# Single mutations in a minibinder against a Streptomyces type VII secretion system-associated protein

The site on this Streptomyces type VII secretion system-associated protein poses a mixed chemical problem. Its loops, strands and helical segments place leucine, valine and proline side chains beside exposed backbone and a few acidic groups. A binder has to cover the nonpolar surface without leaving polar groups buried and unpaired.

Target sequence, possibly one domain of the protein: MTVPSEVPGTTQSVDGLAVGQLTGFRGSDEIPVPPEAVLIAARTAPDHWFYLTDPSWRGANPAPSWAVLGRWRSDAAGEIVEWEENEAYRPSPEALGWPEPADALDTAIRRAATGSGPVEEVPRLLARTELVVLLGPEGEPAVTTAPDDSPAVAVFTMSPDLAGVELPDHETMSASDLLSRLPADAYQLLCLSPTAPVSMIVTVSDLREALGDEDARVPTRSR

Starting minibinder, 63 residues: MTKEELKKIIEELKKRYPDFDPDDEKDPDFKMYGIEVEKPDGKKVFYYFKYHNGKLRYHEIEL

The two are predicted to dock like this:
């Protein structure tokens, strides 16, 4: 086991350390109660910063900027006297207390939307996941307006968390089947998480590309 | 959606979903609700609501 020069490069000290160049700390009117371990450490480390990290962070120090909630400051007497919130903090699903994701696609949506996973995973998983699509009066995919004001079709996966929701007419279909049923005008997909208050916009072009990639990876046979 | 439409929808949500309490800002659970509404012009829309930490968000889906 090797520790580089007793530098707590991942533990933040006053003025000297940035975890991923931590910026955006802001003073707060109230000081959250520090854990006992922080109070004890502060008694022996005056004029020092103590960092609070997201419960999902399991990596080595330093924690990335998104995983740091804030920091406490000890004074010359070893008393905690200040708290600064980290404006760059992005709460993990664990910190938010969200229920378990419904499947791999839901996991990817939640991670992309919270900045903890690649956005490219969403269309890849759309291409291999059965999608729930709400239906209009003639059985066509129902249309919504995405947050960027573009026309979209909402898609999601069925989950037990939706069991109590009174859904209108809907159908489960593959991404390929969905694209074959879209109106002549191009739409985007609004990918809704059934387990979290997040969504992702995916273009039809990105979905078609993902479908082409899946076809190239999987041997095609009459099945 | 207008404020008047939202108020009506909230009252309907309270009737249909016993666990819906828009005043419970301390409930940590994420919850979802759905309601189909007929607009004055005869068109039907589905509102998909997501509720968490006192905040209600929604998507409007034309049926």

All structures and effects on binding described here come from computation, and none from measurement. Each variant is made from the best design so far and compared with it. Residues belong to the binder unless assigned to the target.

## G34->F

G34->F, in the first strand, is predicted to impair binding. The glycine only grazes target V165 and E166, and the phenylalanine variant has no reliably modelled binding mode. There may be too little room for a ring against this target loop. The glycine stays.

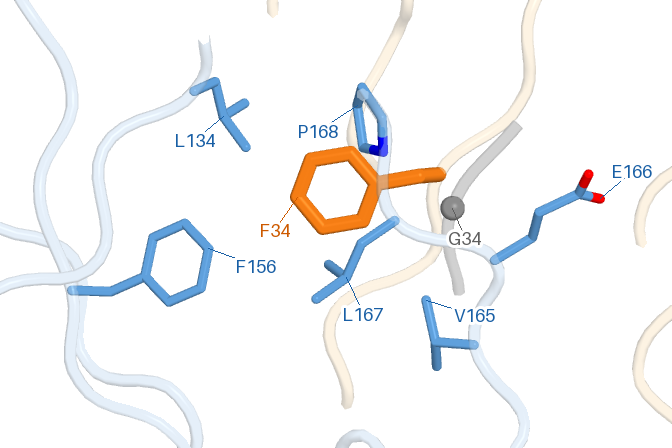
G34->F is shown near target V165, E166 and L167, with the old residue in gray, the new side chain in orange and target residues in blue. Each close-up shows one of several predicted models, with close polar atoms joined by dashes; only those that persist from model to model count as bonds in the text.

## E60->W

E60->W, in the third strand, is predicted to be severely damaging. E60 hydrogen-bonds to target T144 through its backbone, whereas the variant cannot be placed on the target with confidence. Tryptophan has the same backbone groups, so that bond does not explain the result. Added bulk or lost charge could be responsible.

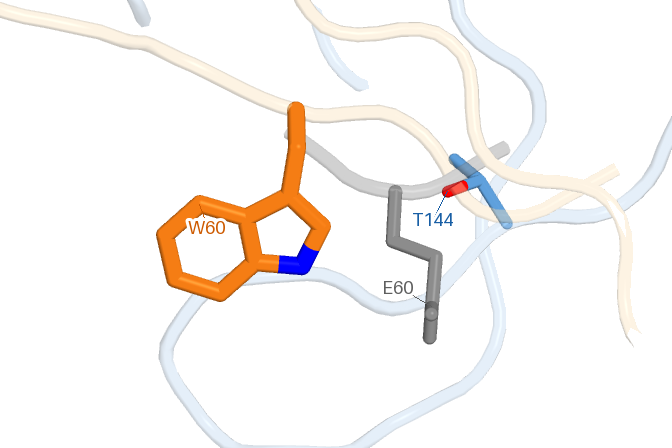
E60->W is shown beside target T144.

## F46->V

A large loss of binding is predicted for F46->V. From the second strand, F46 rests against target L134, L167 and P168, a nonpolar cluster well suited to an aromatic ring. The valine variant yields no dependable complex, probably because its short side chain cannot span that cluster.

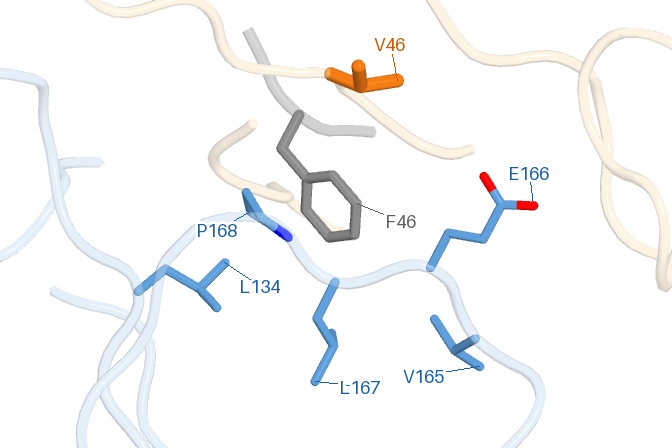
F46->V is shown near target L134, L167 and P168, with the variant laid onto the earlier design's pose.

## L63->Q

L63->Q, at the binder's C-terminus, is predicted to impair binding sharply. The leucine lies against target P168, and with glutamine the binder's placement becomes uncertain. A polar amide is presumably a poor cover for the hydrocarbon ring of proline.

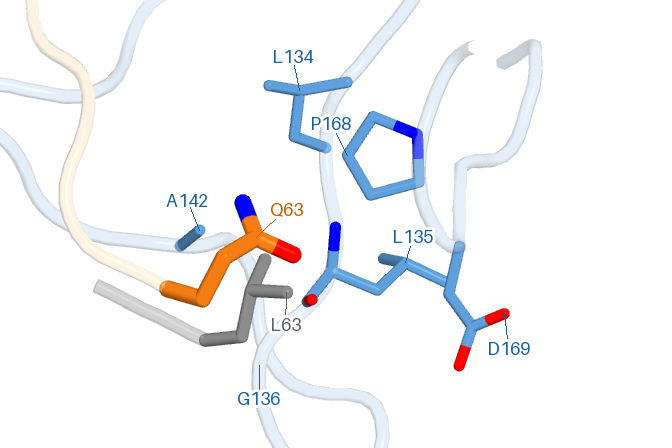
L63->Q is shown with nearby target residues, including L134, A142 and P168.

## R16->F

R16->F, in the first helix, is predicted to be damaging. R16 forms a salt bridge with target E166, and no trustworthy pose emerges for the variant. Phenylalanine cannot pair with a carboxylate, which plausibly accounts for the loss.

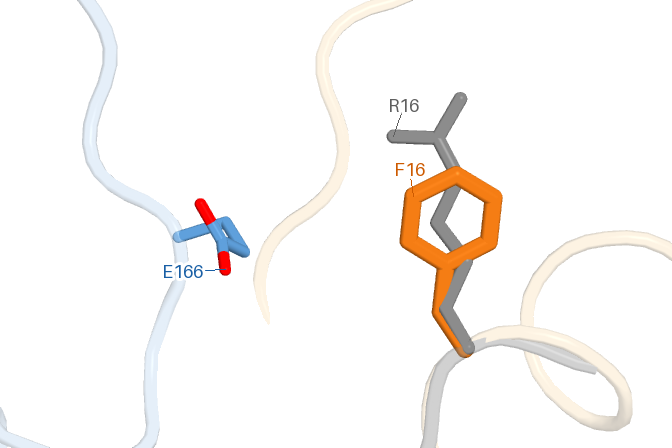
R16->F is shown beside target E166.

## E60->Q

E60->Q is predicted to impair binding greatly. The backbone bond to target T144 should remain chemically possible, yet the modelled complex is unreliable. Glutamine is nearly the size of glutamate, so bulk alone cannot explain the sensitivity of this position. Both replacements so far remove a negative charge.

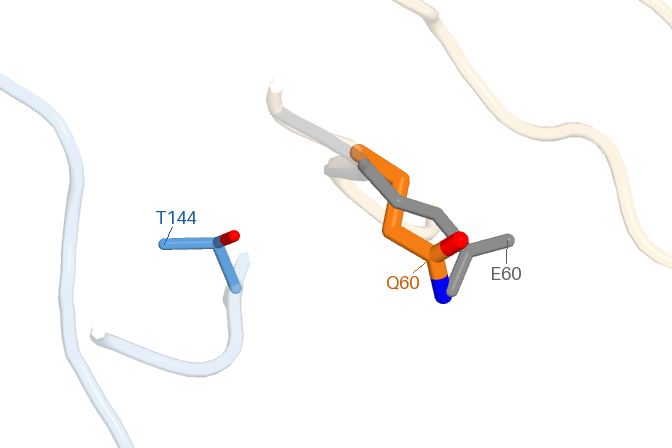
E60->Q is shown beside target T144, with the variant laid onto the earlier design's pose.

## L63->K

The prediction for L63->K is heavy damage to binding. In place of leucine's contact with target P168, there is no well-defined binding mode. Lysine and glutamine both end in polar groups, and their similar outcomes suggest that this position needs a nonpolar side chain.

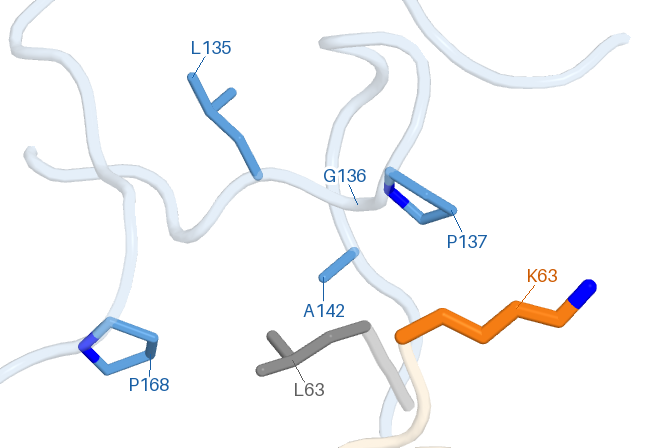
L63->K is shown near target L135, A142 and P168.

## E60->D

E60->D is predicted to be tolerated, with little change in binding. Aspartate keeps the backbone hydrogen bond to target T144. Set beside tryptophan and glutamine, it suggests that negative charge matters more here than length, although the contacts reveal no partner for that charge. The starting sequence remains the best design so far.

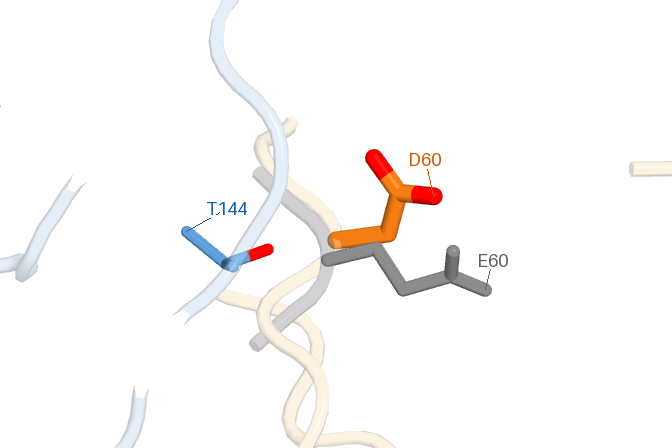
E60->D is shown beside target T144.

## K50->F

K50->F, in the second strand, is predicted to improve binding. The lysine leans on target P197 and hydrogen-bonds to the backbone of target V198. Phenylalanine gives up that bond but keeps the proline contact, where a flat, uncharged ring is probably the better match.

Elsewhere, F46 gains contact with target F156, Y48 with target V165 and E62 with target T144, while the backbone bond from E60 to target T144 disappears. Some of the benefit may therefore come from a resettling of the interface. K50->F is carried forward.

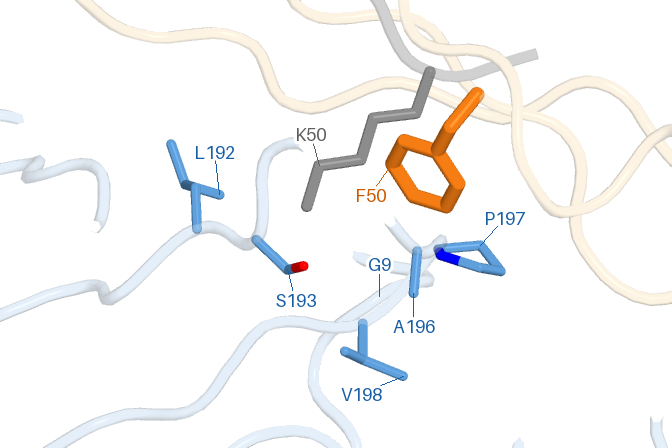
K50->F is shown near target A196, P197 and V198.

## Y58->K

Y58->K, in the third strand, is predicted to be advantageous. Neither tyrosine nor lysine makes a persistent contact with the target, so the effect appears indirect. F30 now reaches target G97 and W98, and Y48 meets target L162, while F46 loses target F156. These shifts do not establish why lysine helps. The best design so far now carries K50->F + Y58->K.

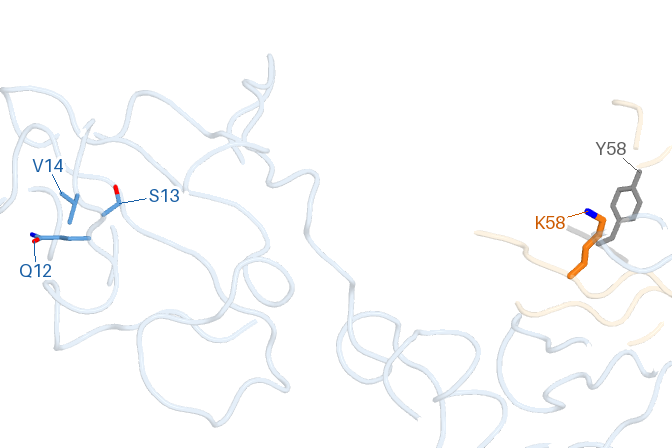
Y58->K is shown with target Q12, S13 and V14.

## E62->D

Binding is predicted to be essentially unchanged by E62->D. In the third strand, E62 lies against target T144, bonds to it through the backbone and also hydrogen-bonds to target T145. Aspartate keeps the T144 interactions and trades the T145 bond for another to target T144. Either carboxylate seems to suit these threonines, and glutamate is retained.

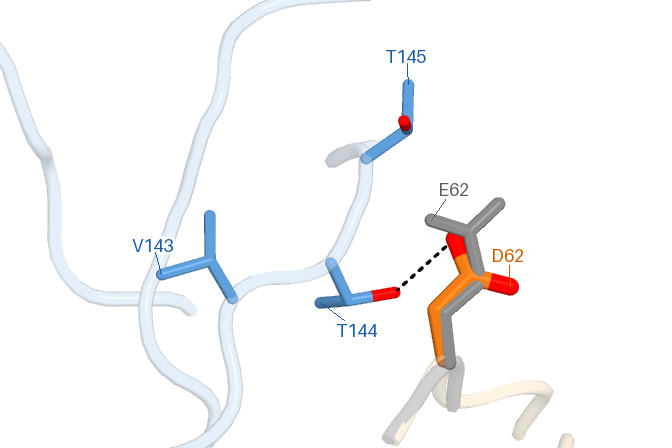
E62->D is shown beside target V143, T144 and T145.

## E62->R

E62->R is predicted to be highly damaging. Arginine touches target T145 and forms a salt bridge with target D149, but the hydrogen bonds to the threonines and the packing against target T144 are gone. H59 gains a bond to the backbone of target V198, while F50 loses target P194 and I61 loses target A154. The new ion pair apparently cannot compensate for loosening the strand's hold on target T144. The mutation is dropped.

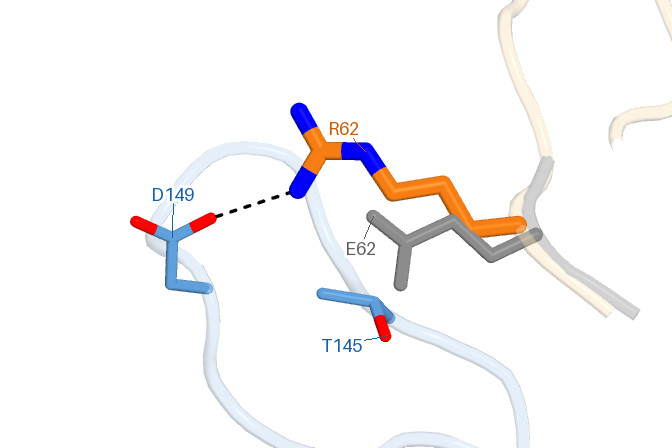
E62->R is shown near target T145 and D149, with the old binder laid onto the new pose.

## Y48->L

Y48->L, in the second strand, is predicted to be tolerated without a clear gain. Tyrosine contacts target L162, V165 and P194 and hydrogen-bonds to the backbone of that proline. Leucine keeps only the contacts with target L162 and V165, and F50 also loses target P194. Meanwhile, M32 meets target L162 and H52 meets target L96 and G97. Nonpolar packing may be enough here, or the new contacts may offset the losses. Tyrosine stays.

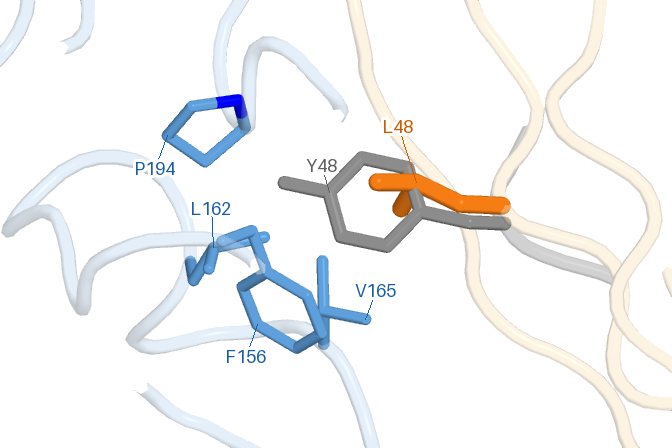
Y48->L is shown among target F156, L162, V165 and P194.

## F50->Y

F50->Y is predicted to impair binding severely. In the best design so far, F50 lies along the target loop from P194 to P197, but the tyrosine variant has no credible pose. The only addition is a hydroxyl, which may crowd the loop or be buried without a partner. Lysine, though also polar, is flexible and found a backbone partner, which a rigid ring may be unable to do.

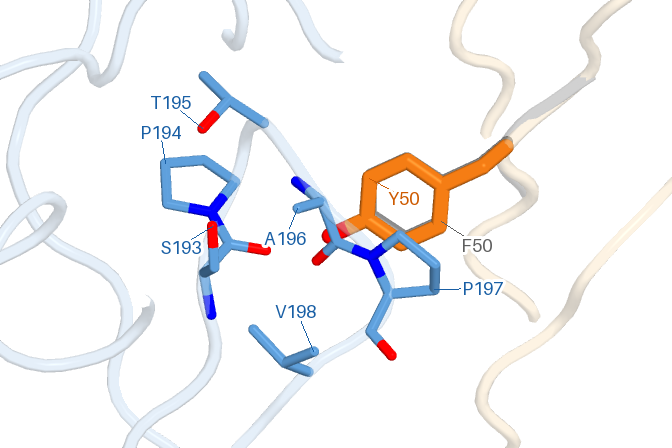
F50->Y is shown along target S193 to V198, with the variant laid onto the earlier design's pose.

## E36->Y

For E36->Y, in the first strand, a large drop in binding is predicted. Glutamate only brushes target P168, whereas tyrosine settles against it. However, F30 loses target G97 and E62 no longer packs against target T144. The ring may nudge the binder out of position, though these small changes do not fully explain so large an effect. Glutamate is kept.

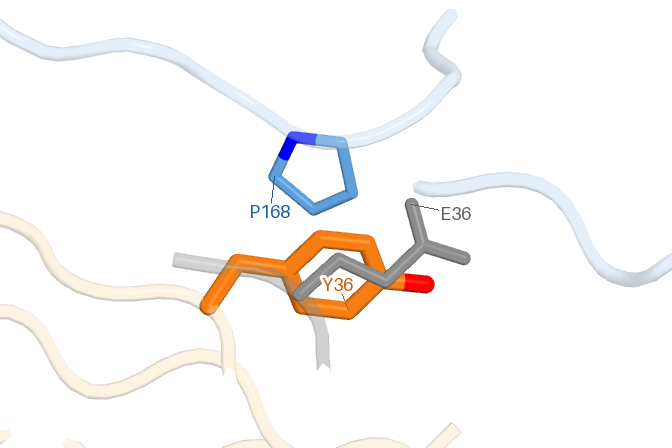
E36->Y is shown beside target P168.

## The resulting design

The best design overall carries K50->F + Y58->K. It is predicted to bind far better than the starting design, and its interface is modelled with confidence.

Final sequence: MTKEELKKIIEELKKRYPDFDPDDEKDPDFKMYGIEVEKPDGKKVFYYFFYHNGKLRKHEIEL

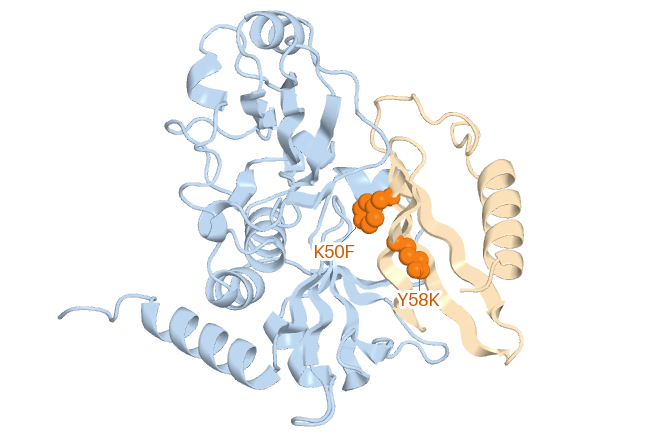
The whole final complex is shown with the target in pale blue, the binder in pale orange and the side chains that differ from the start as orange spheres.

## What this target wants from a binder

The predictions favor nonpolar cover for the target's leucine- and proline-rich surfaces. Around target L134, L167 and P168, this means a large side chain such as phenylalanine at position 46 and leucine at 63, with I61 alongside. Along target P194 to P197, phenylalanine is the best residue tried at position 50, and either tyrosine or leucine at 48 covers target L162 and V165. F30 and H59 also contribute to the modelled interface but were not varied.

Among polar residues, the predictions favor arginine at 16 opposite target E166 and an acidic residue at 62 against target T144. They also favor an acid at 60, tested only in the starting design, and lysine over tyrosine at 58, both for reasons the contacts leave open.

They disfavor shrinking F46 to valine, polar ends at 63, a ring hydroxyl at 50, arginine at 62 and aromatic rings at 16, 34, 36 or 60. A new salt bridge or packing contact is not in itself a predicted gain, because it can come at the expense of contacts elsewhere.